# Substitutions in a nanobody against a DNA-binding domain protein

The target is a bacterial methylated-DNA-[protein]-cysteine S-methyltransferase DNA binding domain-containing protein.

Target sequence: MLDEALIYEILSVVSEIPAGCVATYGQIAALIGRPKNARVVGRVLHGSELYGDFPCHRVVNHAGRLVPGWDAQSALLAEEGVPFRDERHVALSRCQWTP

Starting nanobody, numbered sequentially along its chain: EVQLVESGGGLVQAGGSLRLFCAASGFPVRIFRMAWLRQAPGKRREWVADISVLGRTEYADSVKDRFTISRDNAKNTVSLQMNSLKPEDTAIYFCARLRPINSPDPEERQAAVEYWGQGTQVTVSS

Here is the predicted structure of the unmutated complex.
């Protein structure tokens, strides 16, 4: 069971990602001081609906790949002006968040 | 157990300065959005300032450029430096821990308060 403090820490960082930018799971893990815990970030974001409406669509993997099975994610990112390099990958070098 | 204990309040002349302190226990202030709110006599509690996990600070328009929120992760404290105080700053000031917020709206910041302390009185005389 994930610690509530860790959940809040991750969600607080995710809430600061601007529209038009993306962050990677590893980037969020590093920002909270836990660079080896990218998988935990993914688990927290998967369950985040219990805590509110967070911009989880702005989080992608290290290659810029969208969440498998989340068809709406690409449209949400496109509405925000996020550039893509193919149907399932954002162009990370052009949109990765620099906090 | 989550606890927030405010201190540093008192009586001060208009134009003066005070520094409020908030000692937190039961959680690390480093990983939460922390805030100050205040309640003047006969008025509703209002959000004053907050500081995010990443250190970004936000202020109510009425206190901007006069108040500074800061956090000391090593001491597990949050502070509010209040300069150029006015009689309308007279209030009980509360330190608070906020749940994660996804909006810049002051109403949502105020609604996000999970825990707050008993407060410390600040009185600014003319």
């Amino acid at each position: 069971m994930l610690d509530e403090a860790l959940i809040y820490e991750i969600l607080s960082v995710v809430s600061e990602i601007p529209a038009g930018c993306v962050a990677t799971y590893g980037q969020i893990a590093a920002l909270i001081g836990r660079p080896k815990n990218a998988r935990v970030v993914g688990r927290v974001l998967h369950g985040s609906e219990l805590y509110g409406d967070f911009p989880c669509h702005r989080v992608v993997n290290h290659a810029g790949r969208l969440v498998p099975g989340w068809d709406a994610q690409s449209a949400l990112l496109a509405e925000e002006g996020v550039p893509f390099r193919d149907e399932r990958h954002v162009a990370l070098s052009r949109c990765q968040w620099t906090p | 157990e989550v606890q927030l204990v405010e201190s540093g309040g008192g009586l001060v002349q208009a134009g003066g300065s005070l520094r409020l302190f908030c000692a937190a226990s039961g959680f690390p202030v480093r990983i939460f959005r922390m805030a100050w709110l205040r309640q003047a006599p006969g008025k509703r509690r209002e959000w004053v300032a907050d500081i995010s996990v990443l250190g970004r600070t936000e202020y109510a328009d009425s206190v901007k450029d006069r108040f500074t929120i800061s956090r000391d992760n090593a001491k597990n404290t949050v502070s509010l430096q209040m300069n150029s105080l006015k009689p309308e700053d007279t209030a009980i000031y509360f330190c608070a821990r906020l749940r994660p917020i996804n909006s810049p709206d002051p109403e949502e910041r105020q609604a996000a308060v999970e825990y707050w302390g008993q407060g410390t009185q600040v009185t600014v005389s003319s």

Every structure and binding effect described here is predicted by computation, not measured.

## Step 1: V53F + P100N

In the starting design, the first baseline, binder V53 in CDR2 rests against target S12, and P100 in CDR3 against target Y8, L11, S12 and F54. With both replaced, predicted binding is weaker, and the baseline stays. The variant cannot be placed reliably on the target, so its contacts are unknown. Polar asparagine may suit proline's largely hydrophobic site poorly.

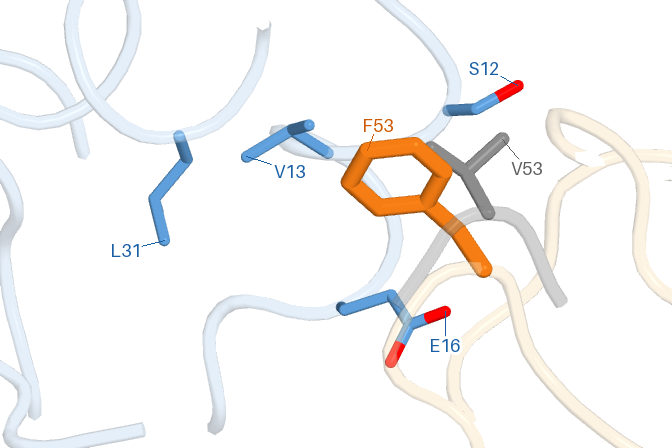
V53F beside target S12, V13, E16 and L31, with the old side chain gray, the new one orange and target residues blue. The close-ups each come from a single predicted structure, whose polar contacts are dashed; some don't hold up in repeat predictions, and the text doesn't count them.

## Step 2: I31D + N102M

Binder I31 in CDR1 touches target A5 and E9, while N102 in CDR3 hydrogen-bonds to the backbone of target D53. The calculation disfavors the pair, which is dropped. No dependable structure emerges, but aspartate might repel E9, and methionine lacks asparagine's hydrogen-bonding amide.

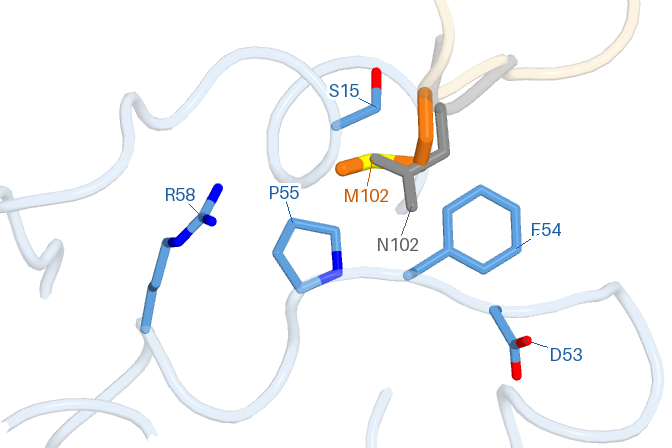
N102M with target S15, D53, F54, P55 and R58.

## Step 3: I31L

Leucine replaces its isomer at the binder's contact with target A5 and E9. This is expected to reduce affinity, so I31 stays. The new contacts are uncertain; since size and hydrophobicity hardly change, side-chain branching probably matters.

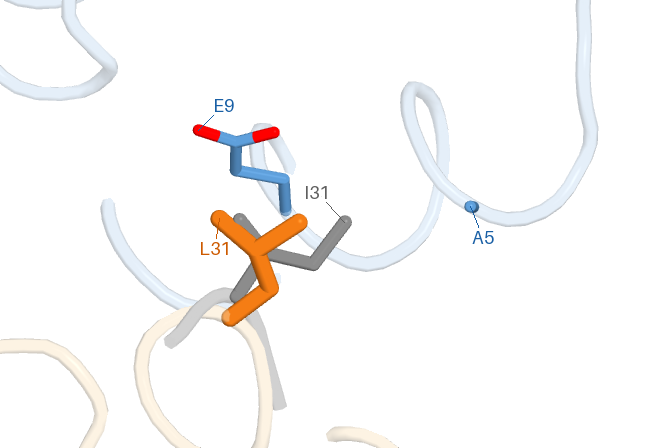
I31L beside target A5 and E9.

## Step 4: L54I

Binder L54 in CDR2 lies against target V13, E16 and W97. The modelled interaction gets weaker with isoleucine, and leucine is retained. The bound arrangement is unresolved, though branching nearer the backbone may fit this surface less well.

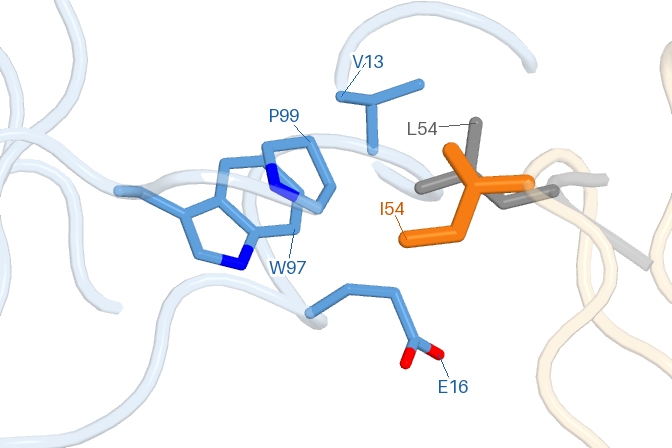
L54I with target V13, E16, W97 and P99.

## Step 5: L54F

An aromatic ring now replaces the binder leucine facing target V13, E16 and W97. Predicted binding is weaker, leaving the baseline unchanged. There is no trustworthy model of the complex, but steps 4 and 5 together suggest that this site needs leucine's shape as well as its hydrophobicity.

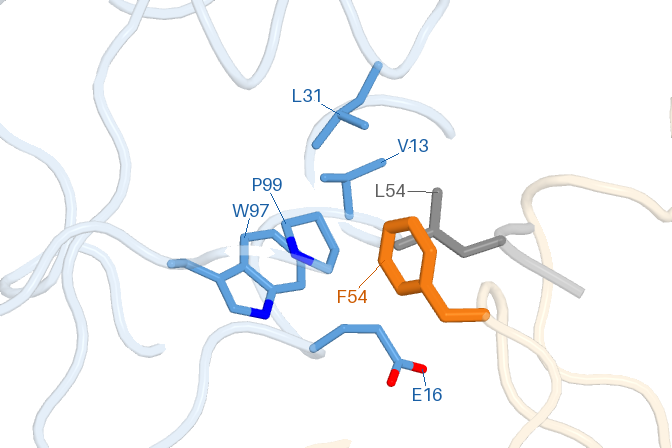
L54F among target V13, E16, L31, W97 and P99.

## Step 6: S52T + R56N + P100N

In the binder's CDR2, S52 hydrogen-bonds to target E16 and R56 forms a salt bridge with it. Binder P100 meets the patch around target Y8 and F54. The combination is disfavored by the calculation and set aside. Its geometry is uncertain; losing arginine's charge or proline's packing could be responsible.

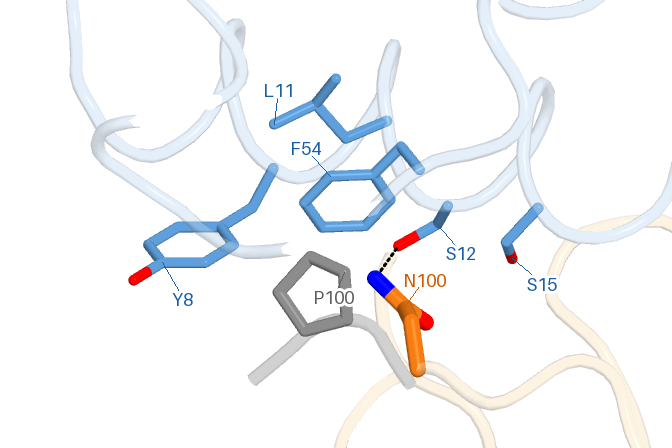
P100N with target Y8, L11, S12, S15 and F54.

## Step 7: S52T

Binder S52, hydrogen-bonded to target E16, now changes alone. The modelled interface improves, and this variant becomes the baseline.

T52 keeps the hydrogen bond and also presses against E16. The backbone of binder L54 gains a hydrogen bond to that glutamate, while binder R33 loses its salt bridge to it. Threonine's extra methyl group plausibly adds packing while preserving the hydroxyl. The result in step 6 therefore probably arises from the other substitutions.

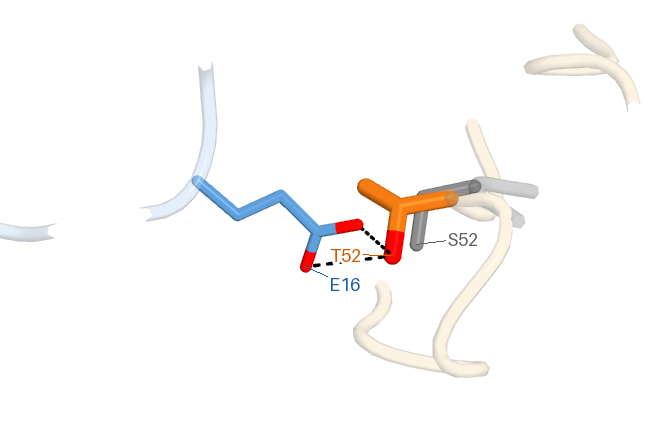
S52T beside target E16.

## Step 8: F32Y + V53F + P100N

In the T52 baseline, binder F32 in CDR1 touches target Y8, V53 touches target S12, and P100 touches both, along with target L11 and F54. Predicted binding is much weaker, and none of the substitutions is kept. The contacts cannot be established. P100N recurs from steps 1 and 6, making it a suspect, although it is not isolated.

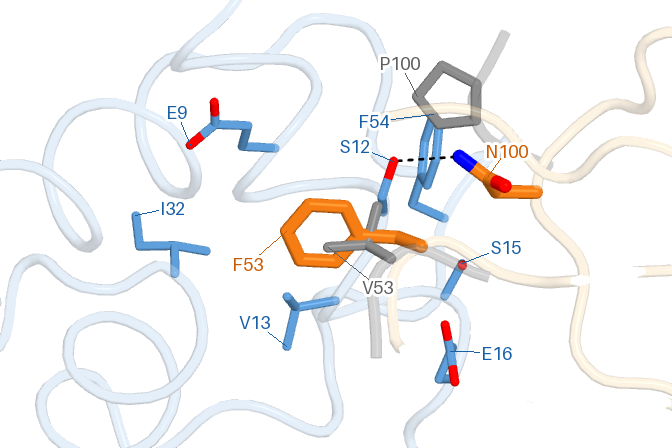
P100N and V53F with target E9, S12, V13, S15, E16, I32 and F54.

## Step 9: I31F + I101Q

Binder I31 sits against target A5 and E9, and I101 in CDR3 uses its backbone to hydrogen-bond to target S15. The calculation strongly disfavors this pair, so the baseline holds. With no reliable placement, the cause is unclear, particularly as glutamine could in principle make the same backbone bond.

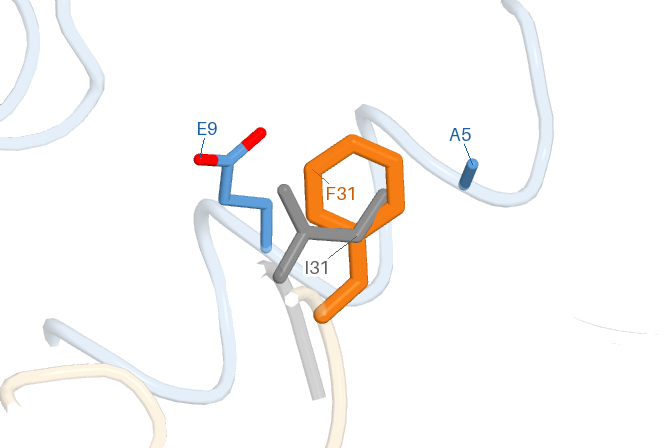
I31F next to target A5 and E9.

## Step 10: R30F + T52L

Binder R30 in CDR1 forms a salt bridge with target E9, and T52 hydrogen-bonds to target E16. The modelled interaction gets far weaker, and both substitutions are discarded. Although the structure is unresolved, a likely cost is that hydrophobic side chains replace polar partners of the target's carboxylates.

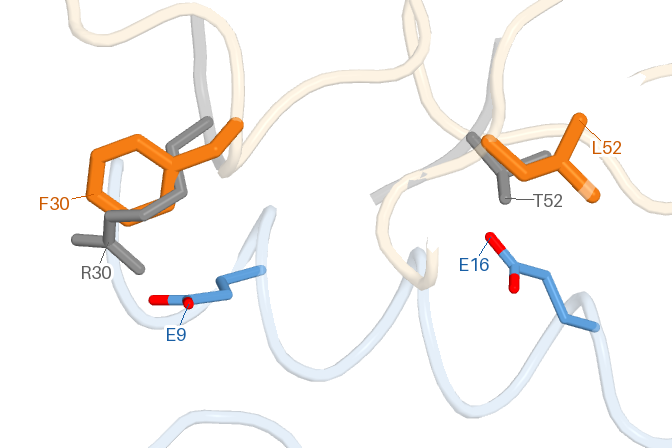
T52L and R30F with target E9 and E16.

## Step 11: R30K + I31D + P100V

Binder R30 pairs with target E9, I31 contacts target A5 and E9, and P100 occupies the patch around target Y8. The set is expected to reduce affinity greatly and is not adopted. No clear binding mode emerges. Lysine preserves the charge, but aspartate may repel E9, and valine lacks the ring that restrains the loop's backbone.

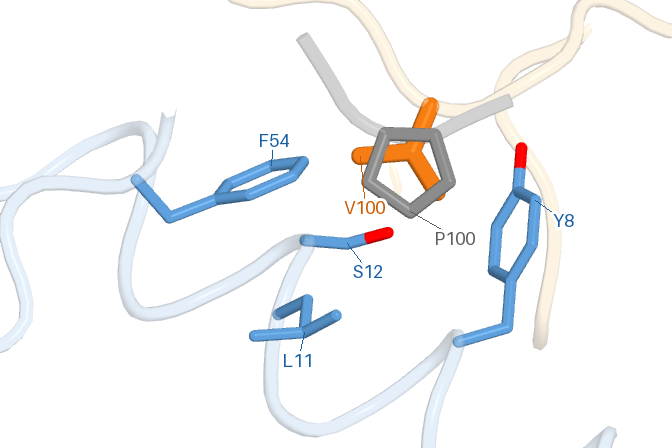
P100V among target Y8, L11, S12 and F54.

## Step 12: I31F + P100N + E114D

Binder E114 in CDR3 hydrogen-bonds to and leans on target Y8, which P100 also contacts; I31 meets target A5 and E9. The modelled interface deteriorates sharply, so the baseline stands. The new contacts are unknown. I31F and P100N both occur in earlier disfavored variants, so little can be inferred about E114D.

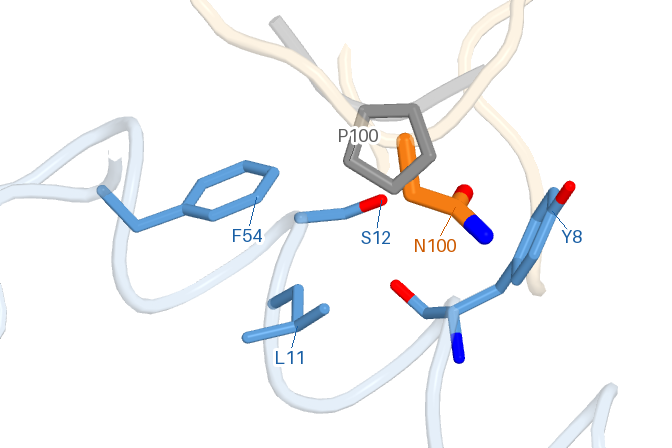
P100N, with the variant overlaid on the earlier design's pose, beside target Y8, L11, S12 and F54.

## Step 13: I31V + P100D + E114D

The same binder positions change: I31 by target A5 and E9, and P100 and E114 by target Y8. Predicted binding is far weaker, and the variant is dropped. It cannot be positioned with confidence, but burying aspartate's charge against target L11 and F54 would probably be costly.

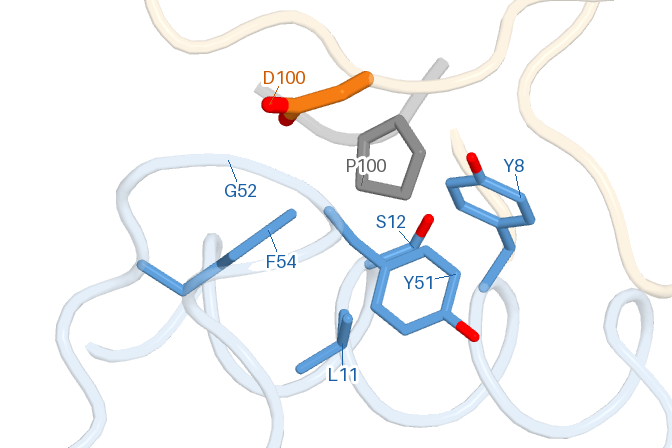
P100D with target Y8, L11, S12, Y51, G52 and F54.

## Step 14: I31T + I101F

Binder I31 contacts target A5 and E9, while the I101 backbone bonds to target S15. The pair is expected to enhance affinity and joins S52T in the baseline.

T31 keeps contact with E9 only. F101 loses the backbone bond and merely grazes target S15 and F54, while binder R99 now settles against target Y8. Threonine may suit the acidic neighbor while retaining isoleucine's branching, or phenylalanine may shift CDR3. Neither can be credited alone.

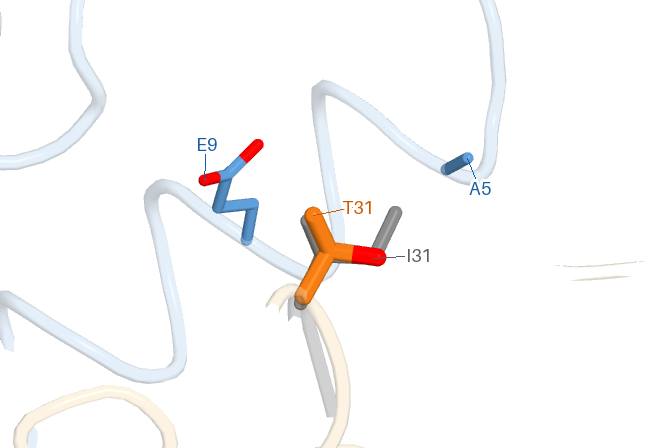
I31T beside target A5 and E9.

## Step 15: P104A

Binder P104 in CDR3 has no persistent contact with the target. Predicted binding is essentially unchanged with alanine, and the baseline keeps proline. A104 makes no lasting contact either, which probably explains the tolerance.

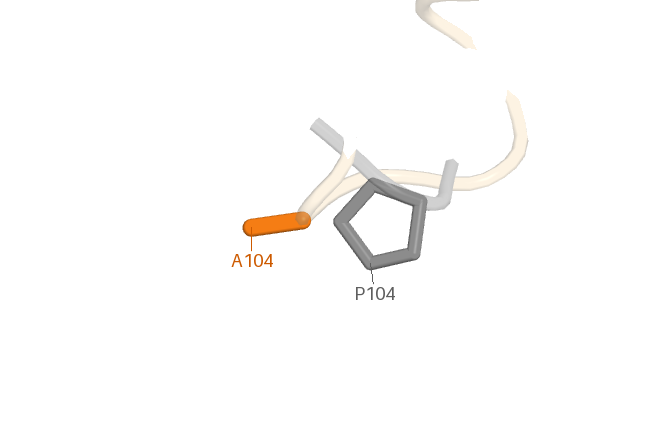
P104A, with no target residue near enough to draw.

## Step 16: S103K

Neighboring binder S103 also lacks a stable target partner. The modelled interaction stays about the same, so lysine is not carried forward. K103 finds no regular partner, and a new packing contact between binder N102 and target D53 apparently adds little.

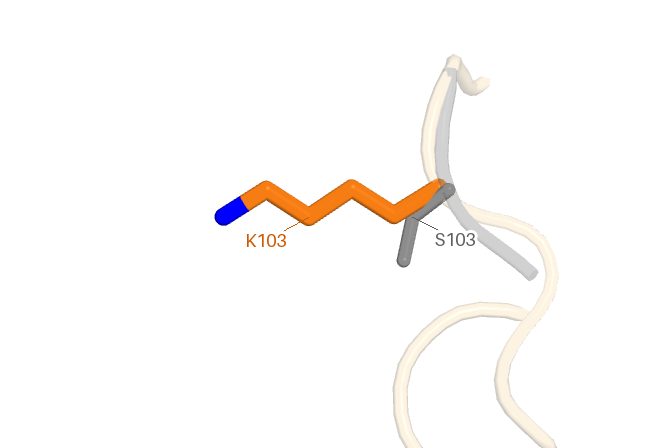
S103K, with no target residue within drawing range.

## Step 17: T52K + L54Y + E114Y

Binder T52 and the L54 backbone hydrogen-bond to target E16, and L54 also touches target V13, L31 and W97. Binder E114 bonds to target Y8. This set is strongly disfavored by the calculation and discarded. No reliable complex is obtained, but lysine removes the hydroxyl at 52, and tyrosine may fit poorly at 54, as phenylalanine seems to in step 5.

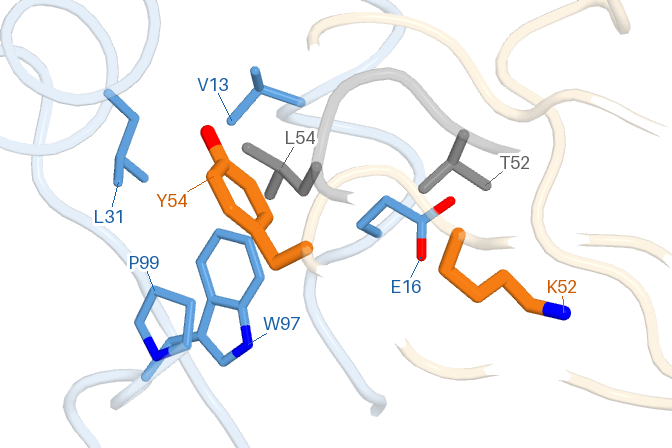
L54Y and T52K with target V13, E16, L31, W97 and P99.

## Step 18: T52S

Binder T52, which both bonds to and presses against target E16, reverts to serine. Predicted binding is weaker, so threonine remains. S52 retains the hydrogen bond but loses the packing, supporting the inference from step 7 that the methyl group contributes.

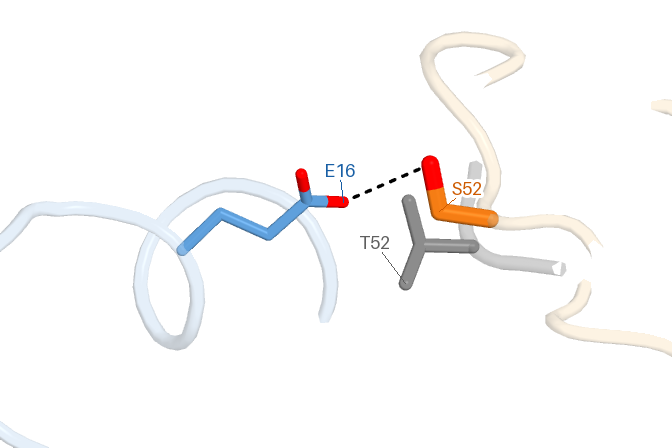
T52S next to target E16.

## Step 19: V53Y + P104A + E114D

Binder V53 touches target S12, P104 has no regular partner, and E114 bonds to and rests on target Y8. The modelled interaction gets much stronger, and all three substitutions enter the baseline.

Y53 spreads across target E9, S12, V13 and I32, hydrogen-bonds to E9, and bonds through its backbone to target E16. Neither A104 nor D114 holds a target contact, and binder R30 loses its salt bridge to E9.

Tyrosine's broad ring and polar tip offer a plausible explanation, since this helical surface mixes hydrophobic and acidic groups. However, V53Y is not isolated: P104A alone is neutral, but E114D may contribute. Nor do steps 1 and 8 show that the hydroxyl is essential, because V53F comes with P100N in both.

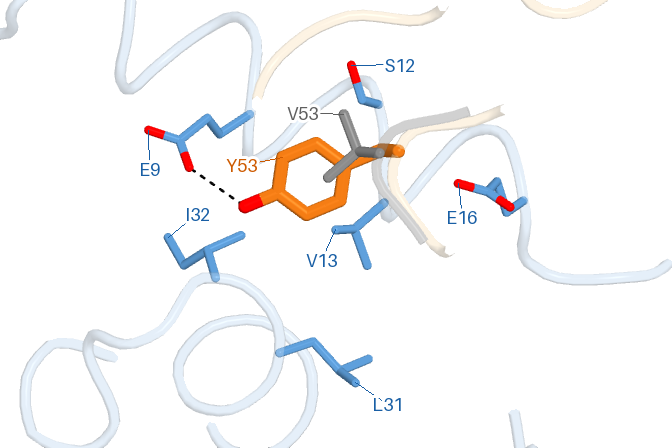
V53Y among target E9, S12, V13, E16, L31 and I32.

## The resulting design

The best design is that of step 19, carrying I31T + S52T + V53Y + I101F + P104A + E114D. Its predicted binding is much stronger than that of the starting nanobody, and its interface is modelled with confidence.

Final sequence: EVQLVESGGGLVQAGGSLRLFCAASGFPVRTFRMAWLRQAPGKRREWVADITYLGRTEYADSVKDRFTISRDNAKNTVSLQMNSLKPEDTAIYFCARLRPFNSADPEERQAAVDYWGQGTQVTVSS

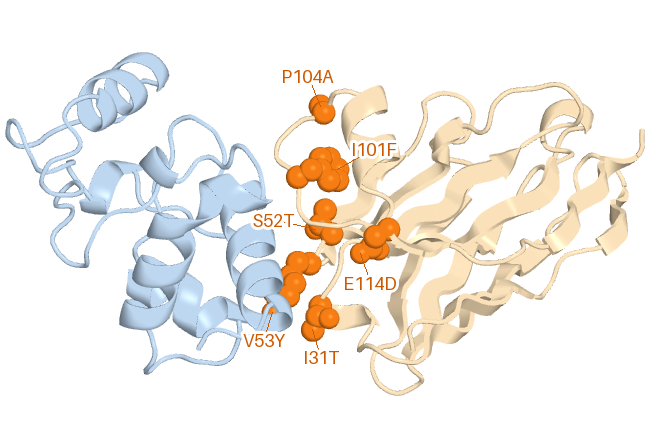
The whole final complex, with the target pale blue, the binder pale orange and side chains that differ from the start as orange spheres.

## What this target wants from a binder

The predictions favor a CDR2 that surrounds target E16, with threonine at 52 for hydrogen bonding and packing, backbone hydrogen bonds from 53 and 54, and a positive charge from R56. At binder position 54, beside target W97, leucine is preferred to isoleucine or phenylalanine. The best design meets target E9 with a small polar T31 and an aromatic, hydrogen-bonding Y53, each favored as part of a combination.

Another cluster centers on target Y8, contacted by binder F32, R99 and P100. The proline also reaches target L11 and F54, and binder N102 bonds to the backbone of target D53. Binder positions 103 and 104 tolerate the substitutions tried.

The calculation disfavors leucine at binder position 31, as well as every variant that replaces P100, removes the hydroxyl at 52, or puts aspartate or phenylalanine at 31. Apart from I31L, these warnings rest on combined substitutions, so their individual costs remain uncertain.